The target is inorganic pyrophosphatase from Halobacteria.

Target sequence: MTGPLNLVTDVEQDFENGSVPETFMGVQTIPMGSRIKYEYRQEIPGIILDRMLHSEVRYPGGYGFIPQTNAGDGDPLDVLVLLEDPLLPGTVLEVQPVGVLRMLDDGEDDDKIVAKPVDEPRLDHVESREDIPEHERAEIEEFFKTYKNLEDDPDVVTNGIGPAEEAYDIVESGAERFTEES

Starting binder: SGKYAAPYIFLRAAYYAAKNGWMSEDLIRKQLRMTMRGLKLTEEEVIEVARMVAEENGIDWEELLRLVRRLLAN

Here is the predicted structure of the unmutated complex.
């Protein structure tokens, strides 16, 4: 038998289909509302508890990653999924990007794709950042800007949530980079 | 197979969530359906993954199987 299964490489994507770049699979690791920062570690492989967040903040959506992408550092792109209910770690779902939170963490790119589940009628009207209520956008940005303030407190710079087209470009580049480096 | 990595993690989490009352079975069922659709998993494949979860994590197989059958019902 070969080594342990790897969620980054082994969850198949169909980035090329009749609706590209509209949708792709995301894997969830941290449930919406969680104060626990779970993390997928390819080398185990598995999901570990990295830490309890030190601030009284909670993830504003379902957090995870986009399999078969490379953000430029060998890790997959991060995704935050807009949800009505928390998803268990390991849930795989088809999502559509609607924006991207542009950010740096101590000078390193740490962008978050913002997406919606493709099968969620309550979000049918959400196609890009302007369709997300302004306060909800602010809450997402504030969470990622501040959630480490009582921990190592890195120099986090955010530049708002970019439109869906920008998110598509970032995902497409990540998918290409993953393929080239495989 | 990588097809089974996500359902493995999911079913283990689902077992403890249901057992401890952290999440309703209806909500867990909805998420299982999403995962099965996304990965094109059959009910037989889900049951086989559940068997691996039980064996590898010291979980009572009959208890997990009963839960999985309830989640797959309807």
């Amino acid at each position: 038998m070969t080594g342990p299964l790897n969620l980054v490489t082994d969850v198949e994507q169909d980035f090329e289909n009749g609706s590209v770049p509209e949708t792709f699979m995301g894997v969830q690791t941290i449930p919406m509302g969680s104060r626990i920062k779970y993390e997928y570690r390819q080398e185990i492989p598995g999901i570990i508890l990295d830490r309890m967040l030190h601030s009284e903040v909670r993830y504003p959506g379902g957090y995870g990653f986009i399999p078969q992408t490379n953000a430029g550092d060998g890790d997959p792109l991060d995704v935050l999924v807009l949800l009505e209910d928390p998803l268990l770690p390991g849930t795989v779902l088809e999502v559509q990007p609607v924006g991207v939170l542009r950010m740096l963490d101590d000078g390193e790119d740490d962008d978050k794709i913002v997406a919606k589940p493709v099968d969620e009628p309550r979000l049918d009207h959400v196609e890009s950042r302007e369709d997300i209520p302004e306060h909800e956008r602010a809450e997402i940005e504030e969470f990622f800007k501040t959630y480490k303030n009582l921990e190592d407190d890195p120099d986090v710079v955010t530049n708002g949530i970019g439109p869906a087209e920008e998110a598509y470009d970032i995902v497409e580049s990540g998918a290409e980079r993953f393929t080239e480096e495989s | 197979s990588g097809k089974y990595a996500a359902p493995y993690i999911f079913l283990r989490a689902a077992y403890y969530a249901a057992k401890n009352g952290w999440m309703s079975e209806d909500l867990i069922r909805k998420q299982l359906r999403m995962t099965m659709r996304g990965l094109k998993l059959t009910e037989e494949e889900v049951i086989e993954v559940a068997r691996m979860v039980a064996e590898e994590n010291g979980i009572d197989w009959e208890e997990l199987l009963r839960l999985v059958r309830r989640l797959l019902a309807n």

Every structure here is a computed model, and every binding outcome is a prediction drawn from such models, not a measurement.

Step 1. Does A6R/I9M damage predicted binding relative to the template (the best design so far, here the starting binder)?

Result: It does; binding is expected to suffer. In the binder's first helix, Ala6 becomes a long, charged arginine and Ile9 a flexible methionine. Neither design can be placed reliably on the target, so contacts cannot explain the drop, and both edits are discarded.

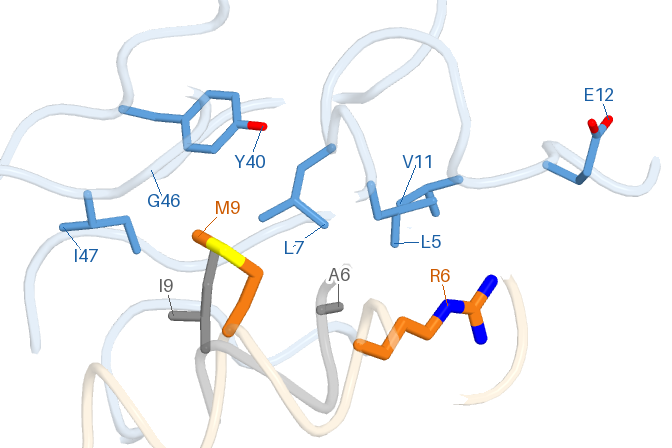
A6R/I9M near target Leu5, Leu7 and Ile47, with old side chains gray, new ones orange and target residues blue. Each close-up shows one of several predicted models, with close polar atoms joined by dashes; the text counts only contacts that most of the models share.

Step 2. What's the verdict on F10I/Q31Y?

Result: Unfavourable, with weaker predicted binding. The binder loses an aromatic ring at position 10 in the first helix and gains one at position 31 in the second. Its placement remains uncertain, and the template stays.

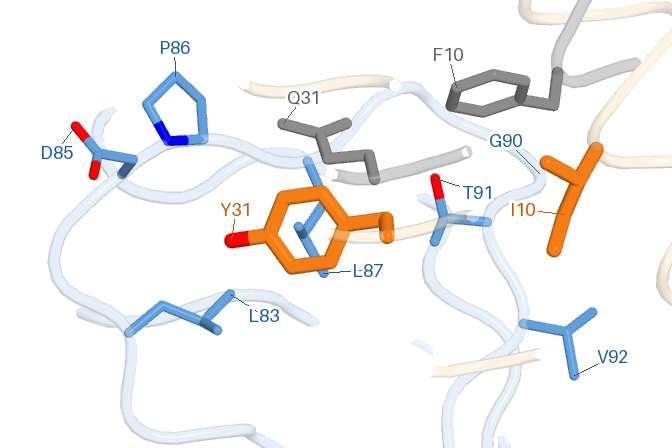
F10I/Q31Y with target Pro86, Leu87 and Thr91.

Step 3. Does the Q31W/T35W variant bind less or more avidly than the template?

Result: Less avidly, by prediction. Two polar side chains a turn apart on the binder's second helix become bulky tryptophans. The added hydrophobic surface yields no dependable docking position and is not kept.

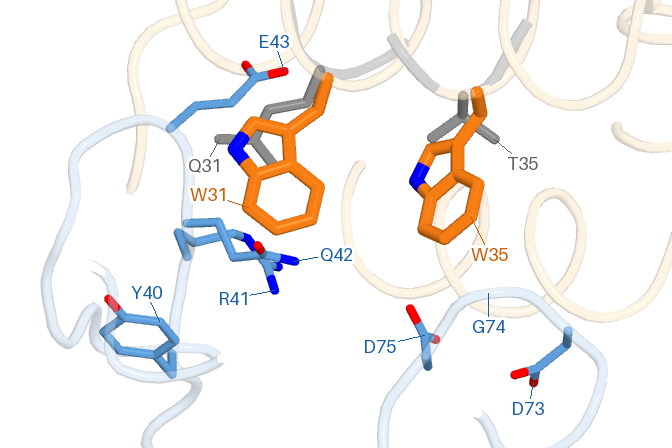
Q31W/T35W with target Tyr40 to Glu43, the old binder laid onto the new pose.

Step 4. Does F10N/R37N harm binding?

Result: It does; modelled binding suffers. Asparagine replaces a hydrophobic ring in the binder's first helix and a positive charge in its second. Asparagine tends to suit helices poorly, but no trustworthy interface emerges to explain the result. The template stands.

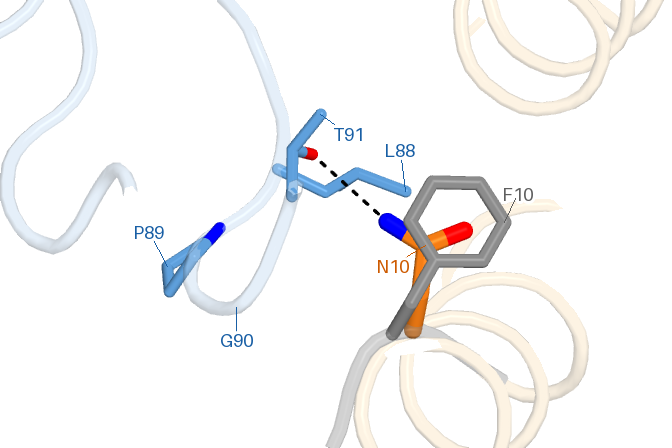
F10N with target Leu88 to Thr91.

Step 5. What's the verdict on F10S/L39Q?

Result: Unfavourable; binding is computed to weaken. Binder Phe10 and Leu39, on the first and second helices, both turn polar. That may remove useful packing surface, though the binder's position is still unresolved. Both edits are dropped.

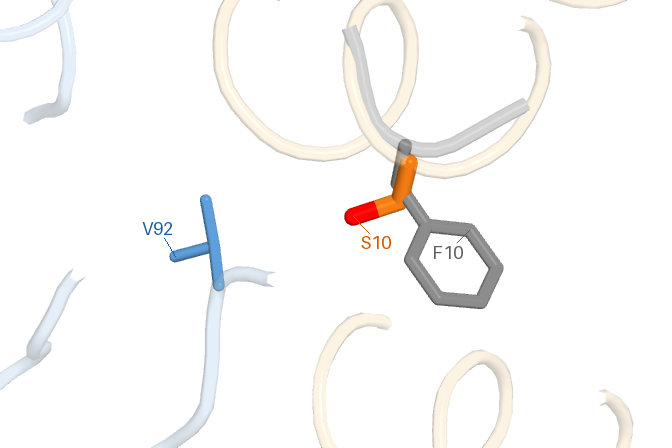
F10S with target Val92, the old binder laid onto the new pose.

Step 6. Does F10H/T35F bind less or more avidly than the template?

Result: Less avidly, the prediction says. Binder position 10 takes a smaller, more polar ring, while position 35 trades a hydroxyl-bearing side chain for a hydrophobic ring. No reliable contacts appear, and the template is retained.

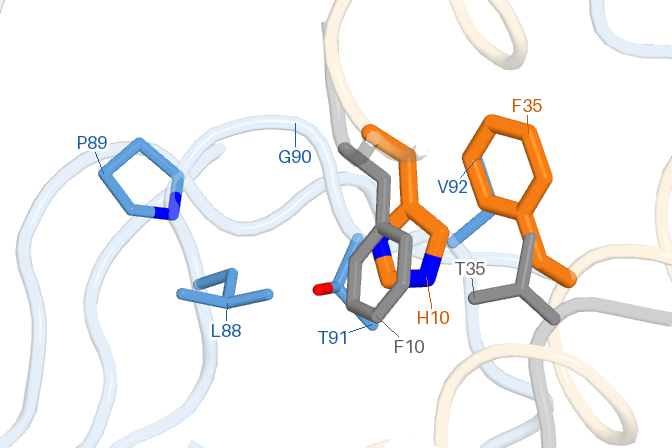
F10H/T35F with target Leu88 to Val92.

Step 7. Is M23F/Q31F damaging to binding?

Result: It is; predicted binding declines. Rigid rings replace the binder's flexible Met23, in the loop between the first two helices, and its polar Gln31. The complex stays too uncertain to suggest why, and neither edit is kept.

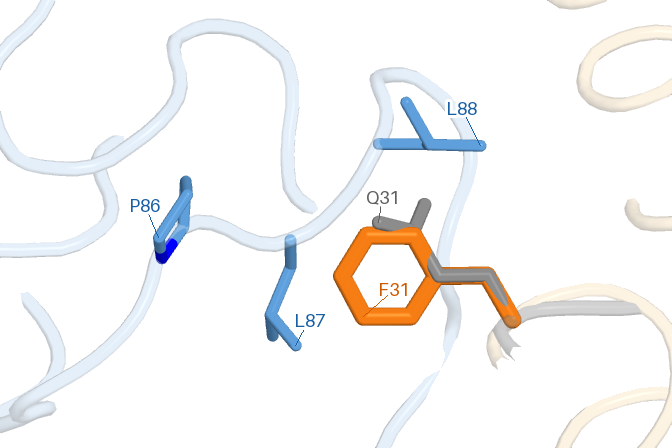
Q31F with target Pro86, Leu87 and Leu88, the old binder laid onto the new pose.

Step 8. What's the verdict on I9E/T35W?

Result: Unfavourable, with weaker binding expected. The binder gains a negative charge at position 9 and bulk at position 35. An acidic target might repel the glutamate, but without a settled placement this is conjecture. The template is unchanged.

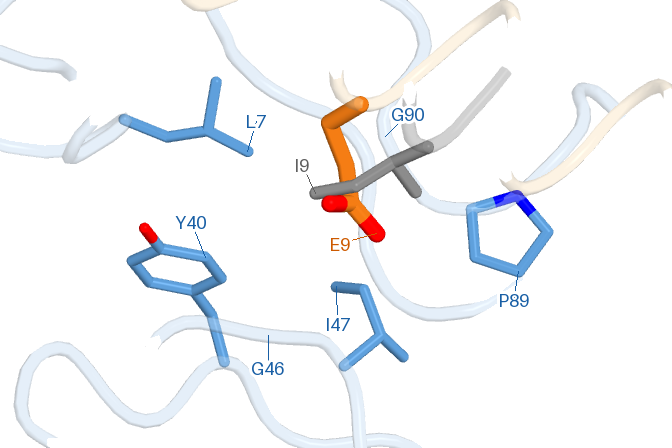
I9E with target Leu7, Ile47 and Pro89.

Step 9. Is F10I/T35K a less or more avid binder than the template?

Result: Less avid, as modelled. Isoleucine again replaces binder Phe10, now alongside a positively charged lysine at position 35. No clear binding site emerges to account for the loss, and the pair is set aside.

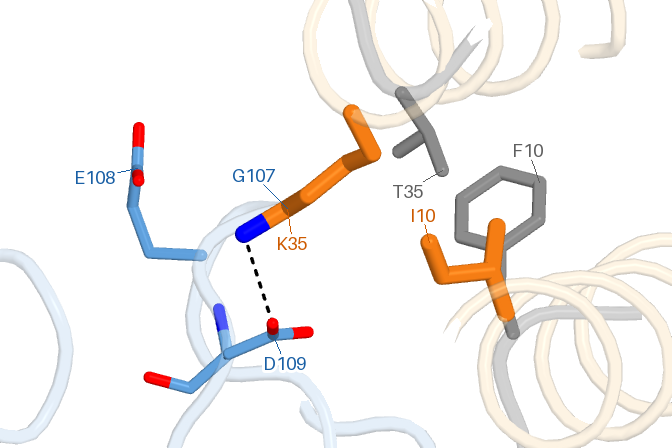
F10I/T35K with target Gly107, Glu108 and Asp109, the old binder laid onto the new pose.

Step 10. Does G38V/L39F impair binding?

Result: It does; computed binding suffers. On the binder's second helix, Gly38 gains a short, branched side chain and Leu39 becomes aromatic. The variant cannot be docked with any certainty either, so the starting binder remains the template.

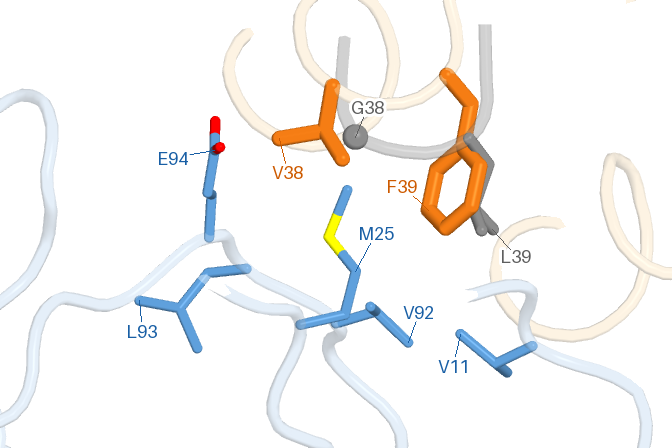
G38V/L39F with target Met25, Val92 and Leu93.

Step 11. What's the verdict on I9V/G38L?

Result: Favourable: predicted binding improves greatly. Where the template has no dependable placement, this variant has a defined interface. Binder Val9, one carbon smaller than isoleucine, sits against target Ile47, Pro89 and Gly90. Binder Leu38 rests on target Met25, Val92 and Leu93, a hydrophobic patch of strand residues.

Leucine supplies a nonpolar side chain where glycine has none, and it favours a helix much more strongly, so it plausibly both covers the patch and steadies the second helix. Valine may fit its site more easily. Because the edits arrive together, neither can take sole credit. Both enter the template.

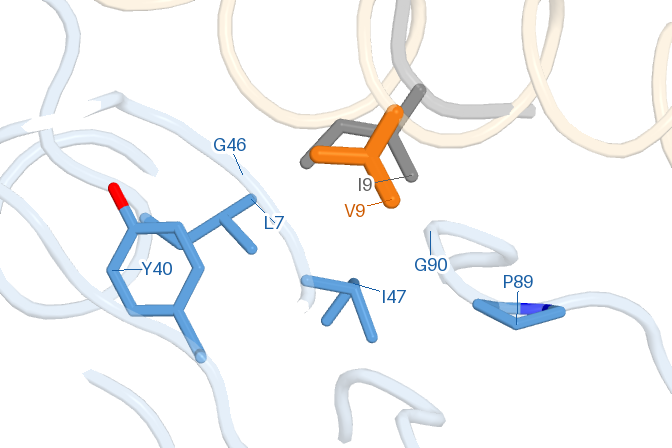
I9V with target Ile47, Pro89 and Gly90.

Step 12. Does M52R/V53A bind less or more avidly than the template?

Result: More avidly, by prediction. Both positions lie in the binder's third helix, and neither Met52 nor Val53 touches the target consistently. Arg52 lies against target Met1 and Leu5 and hydrogen-bonds to the backbone of Gly3. Ala53 still makes no lasting contact.

Arginine suits this N-terminal stretch because its long stem can cover nonpolar groups while its tip donates hydrogen bonds. These contacts are a likely source of the gain, although alanine could also help by stabilising the helix. Both edits are carried forward.

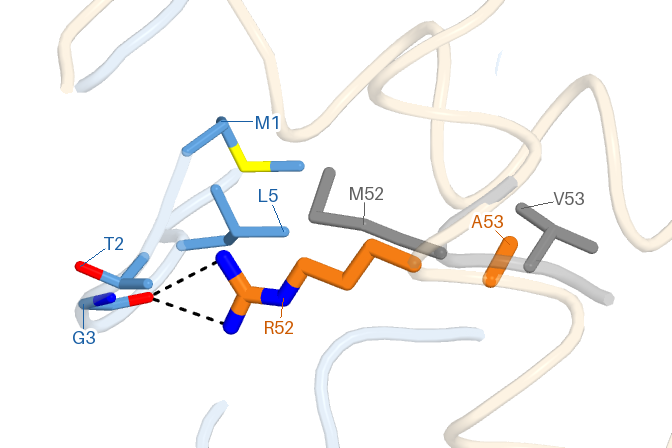
M52R/V53A with target Met1, Thr2, Gly3 and Leu5.

Step 13. Does M23Q/L38I damage binding?

Result: It does; binding is predicted to suffer. In the binder's loop, Met23 lies against target Pro86 and Leu88. Gln23 keeps the Leu88 contact but trades packing on Pro86 for a hydrogen bond to its backbone. Binder Ile38 meets the same target residues as Leu38: Met25, Val92 and Leu93.

Elsewhere, binder Leu27 gains contact with target Asp85. However, binder Arg12 loses its hydrogen bond to the backbone of target Ile47, and binder Ile28 and Leu39 come away from target Leu88 and Val92, respectively. The more polar loop residue or isoleucine's different branching may shift how the binder sits. The template keeps Met23 and Leu38.

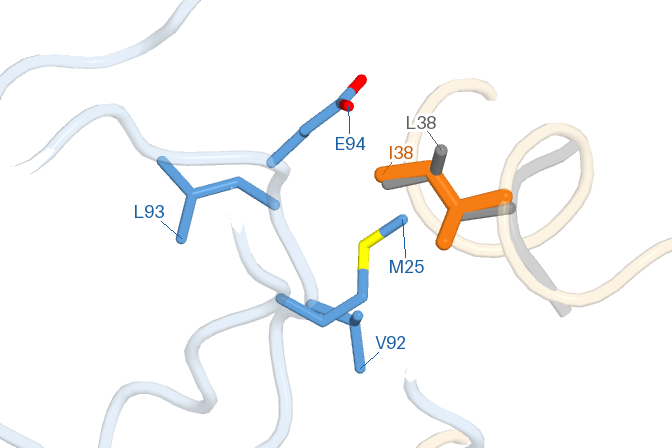
L38I with target Met25, Val92, Leu93 and Glu94.

Step 14. What's the verdict on V9I/L38P?

Result: Unfavourable, with weaker modelled binding. Restoring isoleucine at binder position 9 keeps valine's contacts and adds target Leu7, Tyr40 and Gly46. Binder Pro38 retains only target Met25, giving up Val92 and Leu93. Binder Arg12 again loses its hydrogen bond to target Ile47, while binder Ala13 and Gln31 stop packing against target Pro89 and Thr91, respectively.

Proline has little reach and cannot donate the backbone hydrogen bond a helix relies on, so it is a plausible cause. The larger Ile9 might also push its neighbours away, despite touching more of the target itself. Neither edit is adopted.

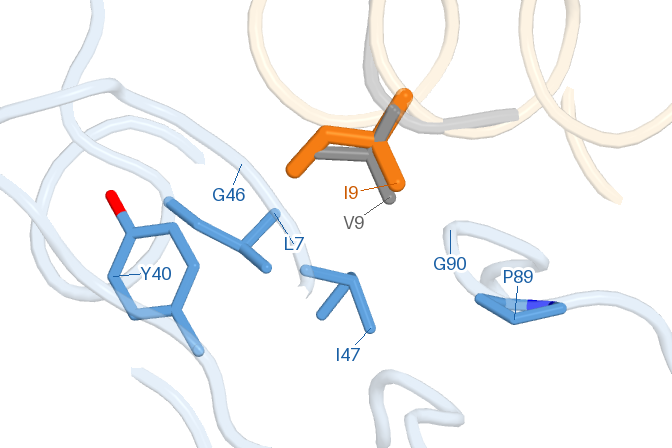
V9I with target Leu7, Tyr40, Gly46, Ile47, Pro89 and Gly90.

Step 15. Does A5G/L38F bind less or more avidly than the template?

Result: Less avidly, according to the prediction. Ala5, early in the binder's first helix, nestles against target Leu5, Asn6 and Leu7, whereas Gly5 only grazes the two leucines. Binder Ala6 picks up contact with target Leu7. Binder Phe38 keeps leucine's partners and also reaches target Glu94.

Removing the methyl group at position 5 probably costs both packing and helix stability. The ring at position 38 either fails to compensate or fits less well itself. The template stays.

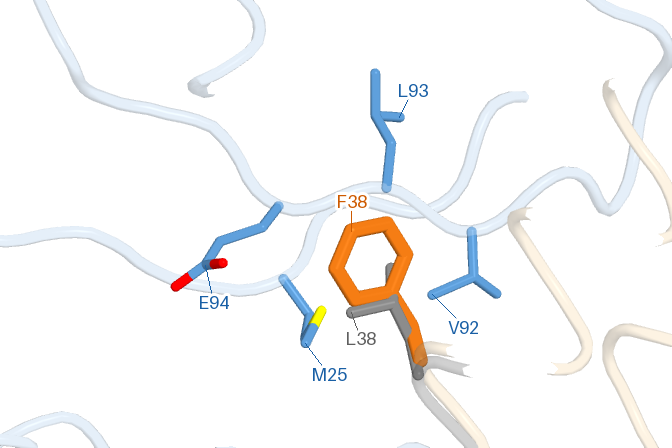
L38F with target Met25, Val92, Leu93 and Glu94.

Step 16. Is A5R/L39W harmful to binding?

Result: It is; predicted binding falls sharply. In the template, binder Ala5 fits against target Leu5, Asn6 and Leu7, and binder Leu39 rests on target Val92. With arginine and tryptophan in their places, the binder can no longer be positioned reliably. Both are much larger than the residues they replace, so crowding at either site is a reasonable inference. The edits are discarded.

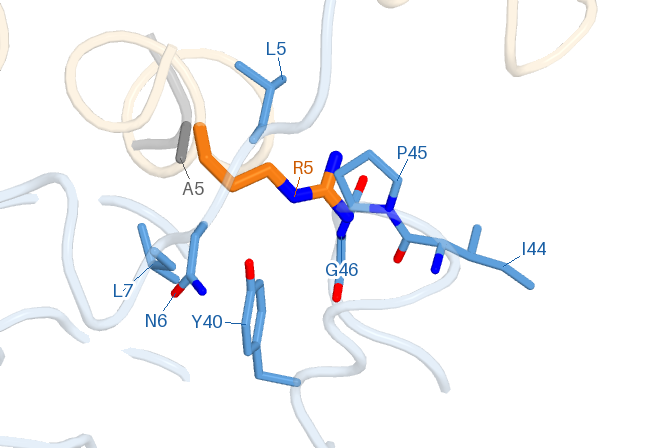
A5R with target Leu5, Asn6 and Leu7, the variant laid onto the earlier design's pose.

The best design overall comes from step 12 and carries I9V/G38L/M52R/V53A. It is predicted to bind far better than the starting binder, through a confidently modelled interface.

Final binder: SGKYAAPYVFLRAAYYAAKNGWMSEDLIRKQLRMTMRLLKLTEEEVIEVARRAAEENGIDWEELLRLVRRLLAN

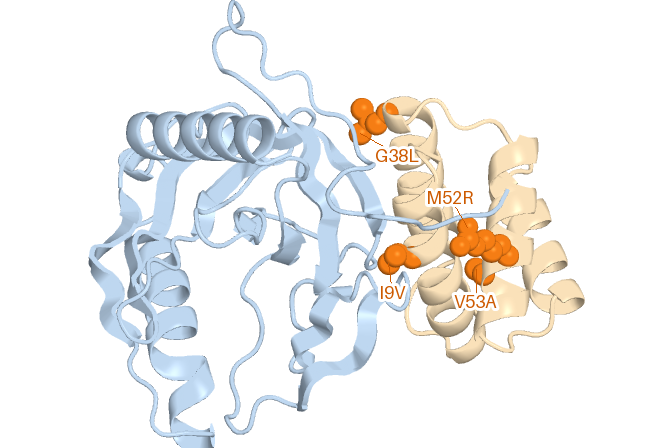
The whole final complex, with the target pale blue, the binder pale orange and side chains that differ from the start as orange spheres.

For this target, the predictions favour a largely hydrophobic face, supported by hydrogen bonds to the target's backbone. On the binder's first helix, they favour small nonpolar residues: Ala5 against target Leu5 to Leu7, and Val9 against target Ile47, Pro89 and Gly90. Binder Arg12 bonds to the backbone of target Ile47, while binder Phe10, Ala13, Ala17, Met23 and Ile28 gather around target Leu88.

On the second helix, the preferred design uses leucines at positions 38 and 39, which together cover target Met25, Val92 and Leu93. Polar residues serve nearby: binder Gln31 bonds to target Thr91 and the backbone of Pro86 and Leu88, and binder Thr35 to the backbone of target Val92. On the third helix, a long hydrogen-bond donor, Arg52, engages the target's N-terminus, where binder Tyr4, Glu48 and Val49 also meet target Met1.

The predictions disfavour variants with glycine or arginine at binder position 5, glutamine at 23, proline, isoleucine or phenylalanine at 38, or tryptophan at 39. Each was tested with a second edit, so these are cautions rather than isolated effects. Extra contacts at one position are not expected to help if they cost packing and hydrogen bonds elsewhere.